Scientist: The target is a DUF7832 domain-containing protein from a Gammaproteobacteria bacterium: MSEPYAHITFGESRNAERLGAFVAWLVTNNLLESVFERTVDNAVARLKMQDMTGPEFLTTVLHGELSPRHLCTEGREFVETYFVSGAFEADYAQCDYKGDNDWVLFDELSPRISAAYRKDEAPVKVETPLQGTRARRTAKIISFPFGRK

The starting design is a 71-residue minibinder: SMKLRIALAVLMYYKQKFMDMRKKVEERKKKGKATPYELKRLAELEEIYEELEEYYLMVLEEEIERLRRQQ

The predicted pose of the binder on its target:
């Protein structure tokens, strides 16, 4: 019915490494849908401790696809703006690392993805309708308890 | 079908990782240098690969049955 944003491919167009790195970024930045996240909370913890890689999460937990149902509202908005537009592929094309160590690739990609996410989020600037109220980054950041620390 | 193509792509990804690790571990065993970590990782990849092969076959059977019901 609905199409995924992306799915794993093999052969000349193989994408497991970069799609896995993007998935790892989404998970470590807490953009999973909350009911789904509870269902897979052990895998989320393993990924955050780097005991599981992004490609492993993509393949064994997401069954090879990234779909809207995996993400919270903010995650879907970001993916639809950043990933679907091709900006992620452009950032990946600028990475120098060409090896197969998934956490090295993640470390190179993560700052670029984070910069894009903060730009997408930044329109929260204050227009304090009332004086003296600083905009809360809205609450979208007040999410205090991540699932784990 | 897309589900079947995804399942095959996942299986092929892990087939390659398992085969590469097996080759690496076999070479390191010959030199007496295979570590417990490497042996554990090889076993994990083998288990993942076997589970994904079973999953792929299940998806394939579902697709065959779906096509039979469309007759």

How does it sit?

Colleague: Its first helix makes the main contacts. Binder M2 rests on target P4, and I6 on target H7 and G64. Binder L8, A9, V10 and M12 cover the target loop from I8 to F10. Binder Y13 lies against target A16 and P55, while Y14 hydrogen-bonds to target T59. All structures and outcomes here are computed predictions, untested by experiment.

Scientist: Good or bad for binding: Y14N, in the first helix?

Colleague: Good, by prediction, so it becomes the template, the design that further edits build on. Asparagine keeps the hydrogen bond to target T59 but gives up tyrosine's packing there, and binder R41 comes near the like-charged target R46. The ring seems dispensable, though these contacts don't explain the gain.

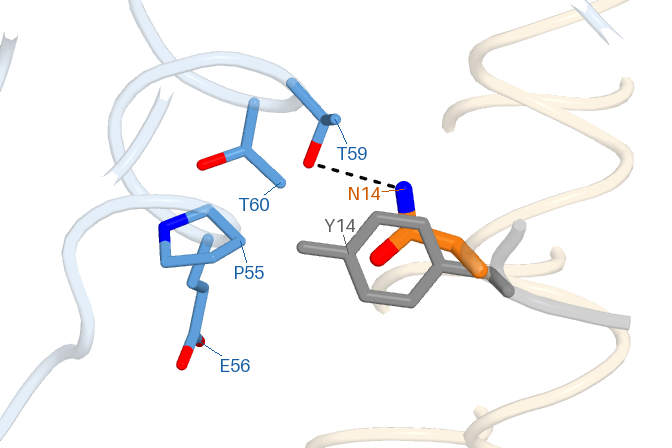
Y14N beside target P55, E56, T59 and T60, with the old side chain gray, the new one orange and target residues blue. Dashes in these pictures mark polar contacts in a single prediction; only those that persist from model to model count as bonds in the text.

Scientist: What does I48H, in the second helix, do to predicted binding?

Colleague: Decline. Isoleucine only grazes target E56 and T60, whereas histidine presses against both, and binder K40 approaches the like-charged target R46. A polar ring may fit poorly here despite the added contact. The template keeps I48.

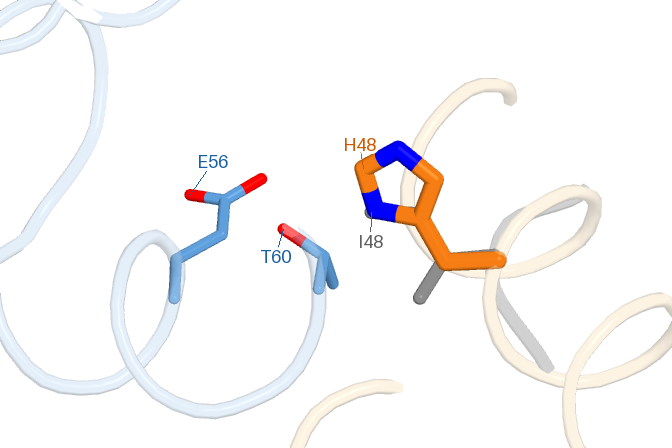
I48H with target E56 and T60.

Scientist: After N14Q, does the binder bind more or less avidly?

Colleague: Apparently neither; predicted binding looks unchanged. The longer amide keeps the hydrogen bond to target T59 and restores packing there, while binder Y55 meets target H63. Extra packing on that threonine seems to add little, and N14 stays.

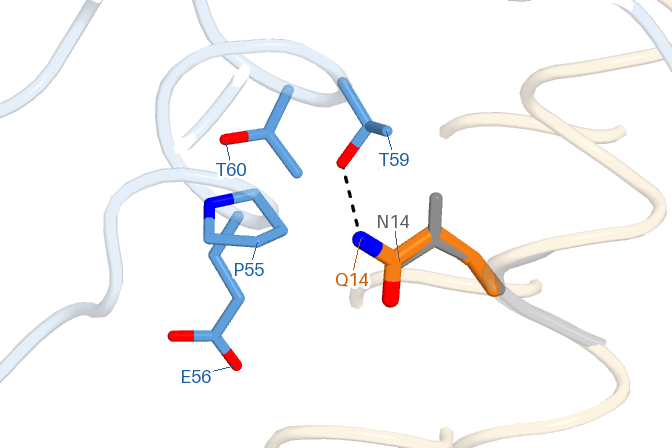
N14Q near target P55, E56, T59 and T60.

Scientist: Quick check on E44F, in the second helix: gain, loss, or wash?

Colleague: A predicted gain, and it joins the template. Glutamate forms a salt bridge with target R46; phenylalanine instead lies against target R46 and E56. A flat ring can cover the broad parts of charged side chains, perhaps a better deal than an ion pair competing with water. Binder M2, Y13 and Y55 also pick up target H7, E17 and H63, respectively, and binder R41 is no longer close to target R46.

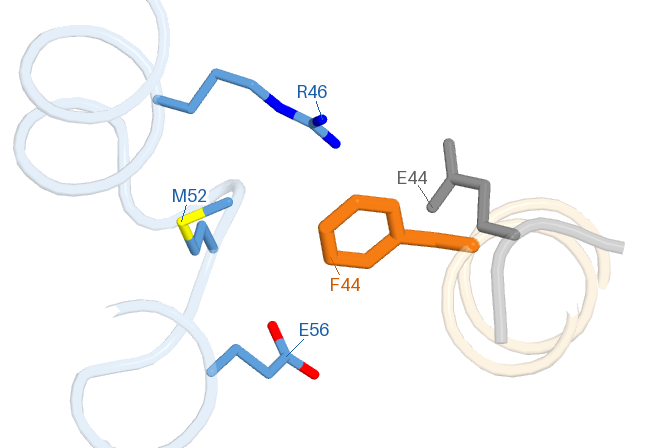
E44F among target R46, M52 and E56.

Scientist: Is R41K, a turn earlier on that helix, good or bad for binding?

Colleague: Bad, the predictions say. Both side chains form a salt bridge with target E56, but with lysine, binder I48 loses its contact with that glutamate. Arginine's reach and broad charged tip may hold the helix in a better position. R41 stays.

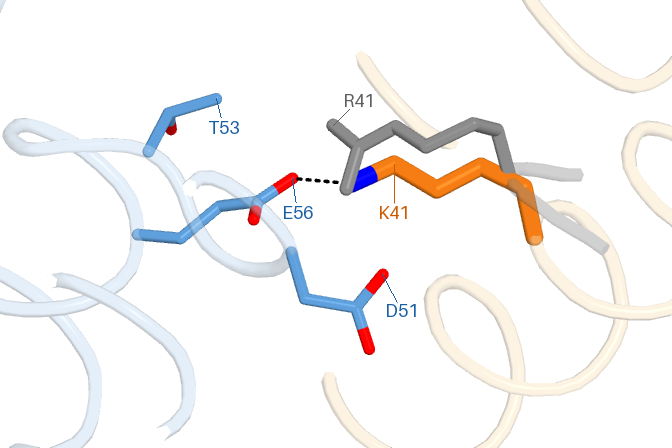
R41K with target D51, T53 and E56.

Scientist: Give me a verdict on the expected binding effect of its neighbor's edit, K40L.

Colleague: None. Lysine's salt bridge with target D51 disappears, and leucine finds no lasting contact in its place. That ion pair apparently contributes little. The template is unchanged.

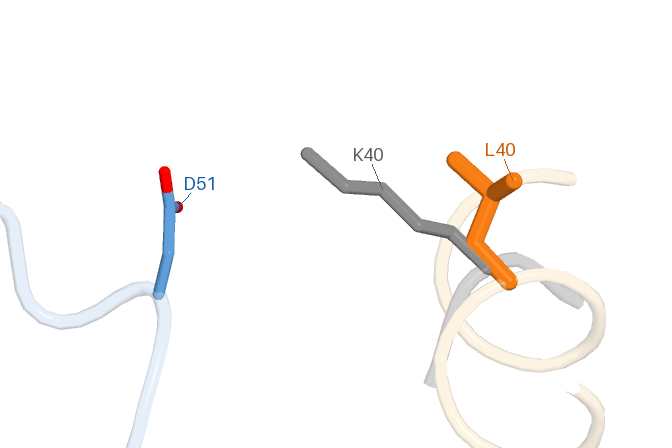
K40L beside target D51.

Scientist: With M2H and K40H together, one in each helix, is binding more or less avid?

Colleague: Neither, as modelled. Histidine at binder position 2 keeps methionine's contact with target H7 and adds a hydrogen bond to target E65, which binder I6 now touches too. At position 40, a hydrogen bond to target D51 replaces the salt bridge. The effects may be small or may cancel, and neither edit is kept.

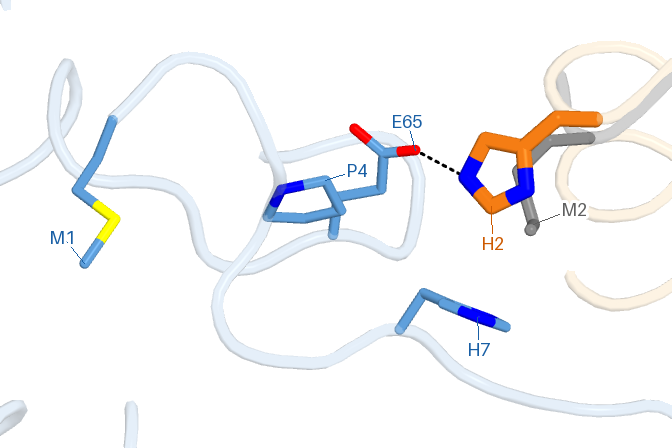
M2H near target M1, P4, H7 and E65.

Scientist: Y13A, in the first helix: gain, loss, or wash?

Colleague: A large predicted loss. Tyrosine spans target A16, E17 and P55, but with alanine the binder cannot be placed reliably, so there are no new contacts to read. The ring probably anchors the binder across a gap that a methyl group cannot fill. Y13 stays.

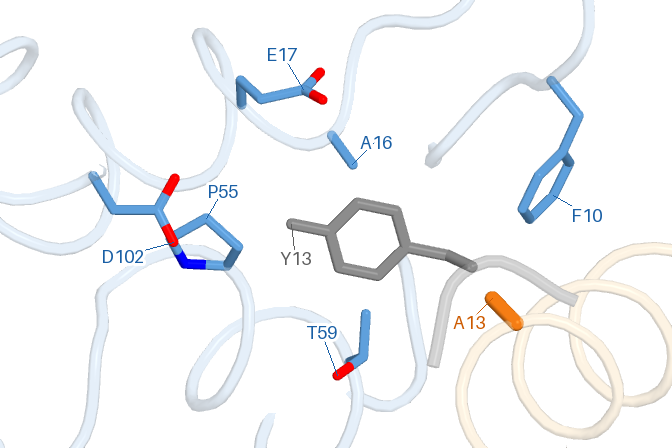
Y13A with target residues including F10, A16, E17 and P55.

Scientist: This round pairs F44E with E50Y, both in the second helix. Good or bad?

Colleague: Bad for predicted binding. The restored glutamate only brushes target R46, where phenylalanine covers both it and target E56. Binder position 50 has no stable contact either way. Binder Y13 gains target T59, but the contacts with target H7, E17 and H63 that arrive with F44 are lost. Removing the ring is the likelier cause, although this round doesn't separate the edits. Both are dropped.

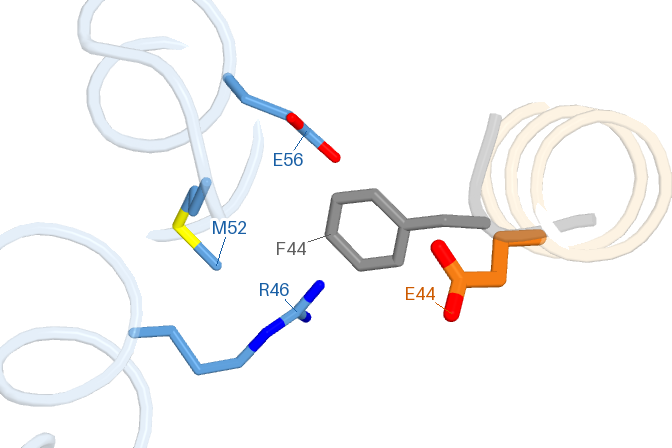
F44E among target R46, M52 and E56.

Scientist: Sum up the computed effect of R41P.

Colleague: Decline, and a steep one. Arginine pairs with target E56, whereas the proline variant yields no trustworthy arrangement of the complex. Proline removes the charge and lacks the backbone hydrogen a helix uses, so it may also distort the second helix. The template keeps arginine.

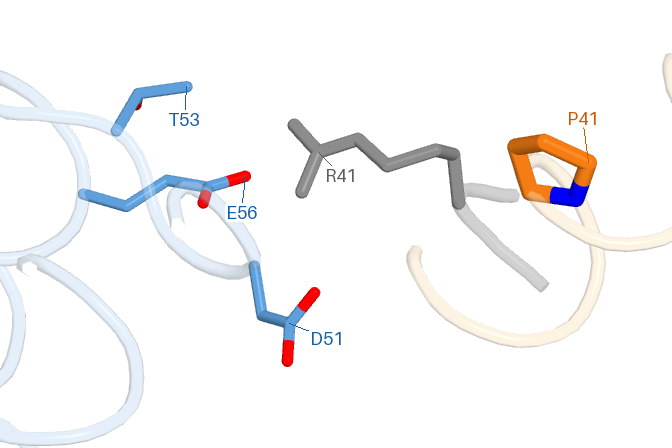
R41P near target D51, T53 and E56.

Scientist: After F44D, does the binder hold on more or less avidly?

Colleague: Less avidly, the predictions suggest. The ring's contacts with target R46 and E56 vanish, and aspartate makes no lasting ones. It is probably too short, and its charge may be unwelcome near target E56. Binder M2 shifts from target H7 to P4, binder Y13 from target E17 to T59, and binder I48 leaves target E56. F44 stays.

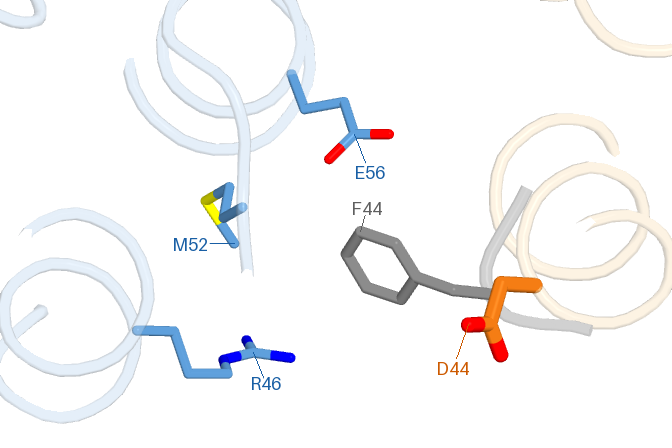
F44D with target R46, M52 and E56.

Scientist: And F44L: gain, loss, or wash?

Colleague: A computed loss, so it is set aside. Leucine merely skims target R46 and lacks the ring's contact with target E56. Being hydrophobic is apparently not enough; with glutamate and aspartate also falling short, the ring's size and flat face seem to matter.

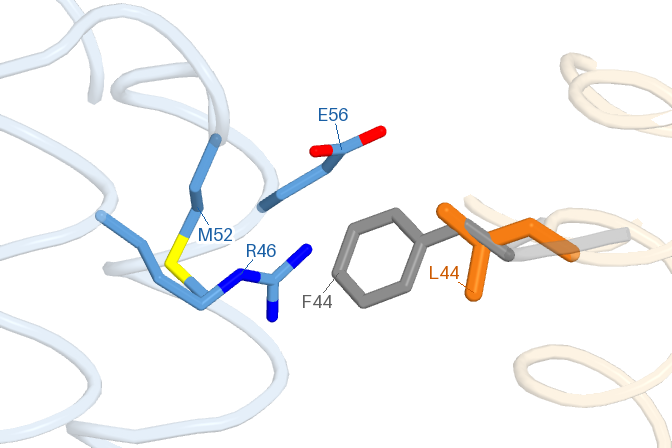
F44L beside target R46, M52 and E56.

Scientist: Good or bad for binding: Y13M?

Colleague: Very bad, as predicted binding goes. Methionine keeps target A16 but lies toward target I8 and F10 instead of E17 and P55. Binder A9 loses target T9, and new contacts from binder I6 and L52 to target E65 and T60 don't compensate. Like alanine, a flexible chain seems unable to bridge the target's helices as tyrosine does. Y13 remains.

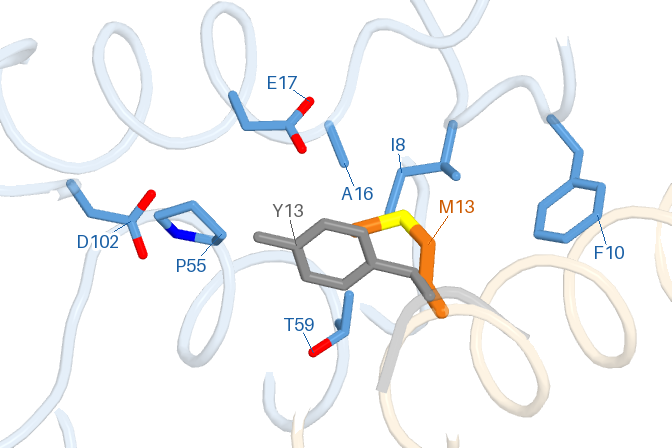
Y13M with target residues including I8, F10, A16, E17 and P55.

Scientist: A verdict on the modelled effect of I6V in the first helix plus Y55V in the second?

Colleague: Decline, by a wide margin. Valine at binder position 6 still touches target H7 and G64, but at 55 it loses tyrosine's contact with target H63. Smaller side chains, or valine's modest liking for helices, could contribute. The contacts alone don't account for so large a drop, and neither edit can be singled out. Both are discarded.

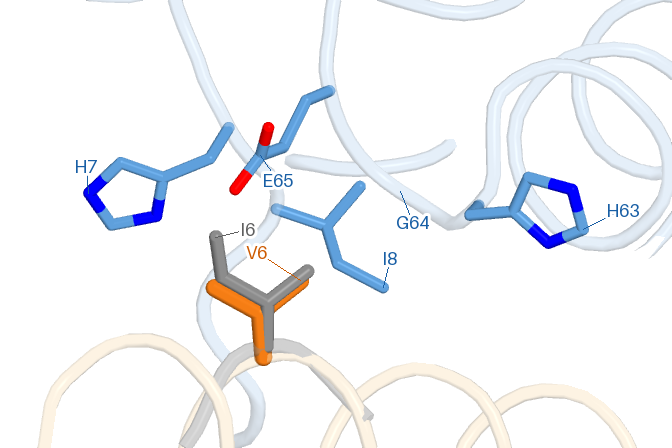
I6V near target H7, I8, H63, G64 and E65, with the old binder laid onto the new pose.

Scientist: With L45R and Y55E, both in the second helix, is binding more or less avid?

Colleague: Apparently neither; the prediction is about level. Leucine hardly reaches target E56, while arginine lies against it and forms a salt bridge. Glutamate at 55 retains only a trace of tyrosine's contact with target H63, and binder Y13 loses target E17. The new ion pair may offset those losses, but the template stays as it is.

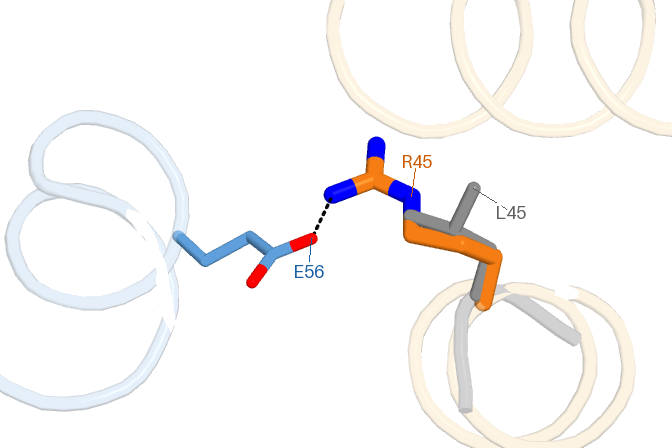
L45R beside target E56.

Scientist: Quick check on A9S with N14R, both in the first helix: gain, loss, or wash?

Colleague: A predicted gain, and both enter the template. Serine keeps alanine's fit against target I8, T9 and F10 and adds a hydrogen bond to the F10 backbone. Arginine retains the hydrogen bond to target T59 and also lies against it. Binder Y13 gains a hydrogen bond to target E17 and contact with target T59, while binder I48 loses target E56. A small hydroxyl plausibly suits a loop with an available backbone partner, but the credit can't be divided between the edits.

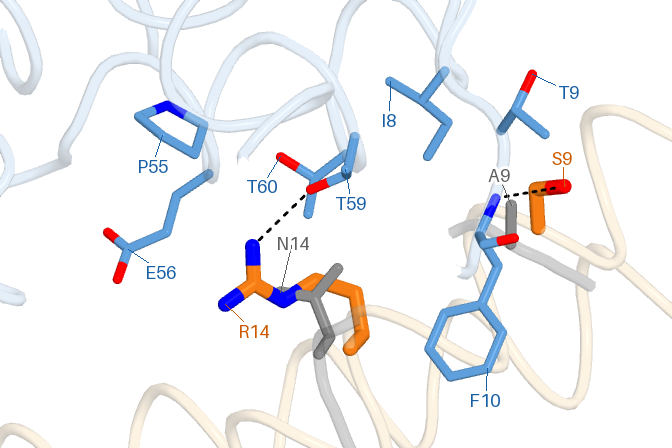
A9S and N14R with target I8, T9, F10, P55, E56, T59 and T60.

Scientist: Which design comes out best overall?

Colleague: The one carrying A9S, Y14R and E44F relative to the start. Its predicted binding is far better, and its interface is modelled with confidence: SMKLRIALSVLMYRKQKFMDMRKKVEERKKKGKATPYELKRLAFLEEIYEELEEYYLMVLEEEIERLRRQQ

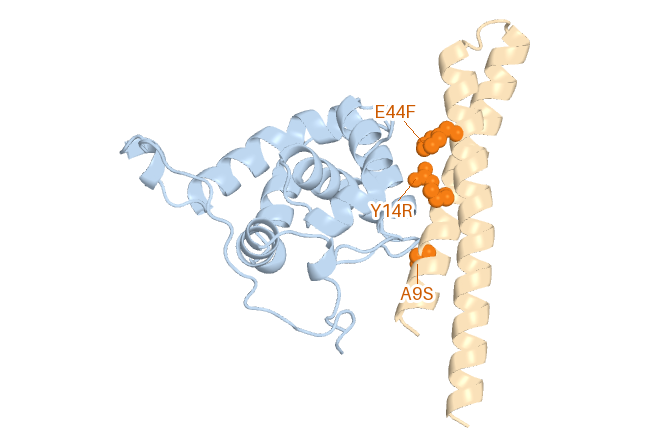
The final complex, with the target pale blue, the binder pale orange and side chains that differ from the start as orange spheres.

Scientist: So what does this target want from a binder?

Colleague: The predictions favor a first helix laid along the target's I8 to F10 loop, with tyrosine at binder position 13 reaching target A16, E17 and P55. They favor a small residue at 9 and a nonaromatic hydrogen-bonding partner for target T59 at 14, with serine and arginine the best pairing tried. On the second helix, they prefer arginine at 41 to pair with target E56, phenylalanine at 44 against target R46, M52 and E56, and isoleucine over histidine at 48. Binder position 40 looks tolerant.

They disfavor alanine or methionine at 13, lysine and especially proline at 41, acidic residues or leucine at 44, and valines at 6 and 55 together. Extra contacts alone don't reliably improve predicted binding; the shape of the side chain at 13, 41 and 44 appears to count for more.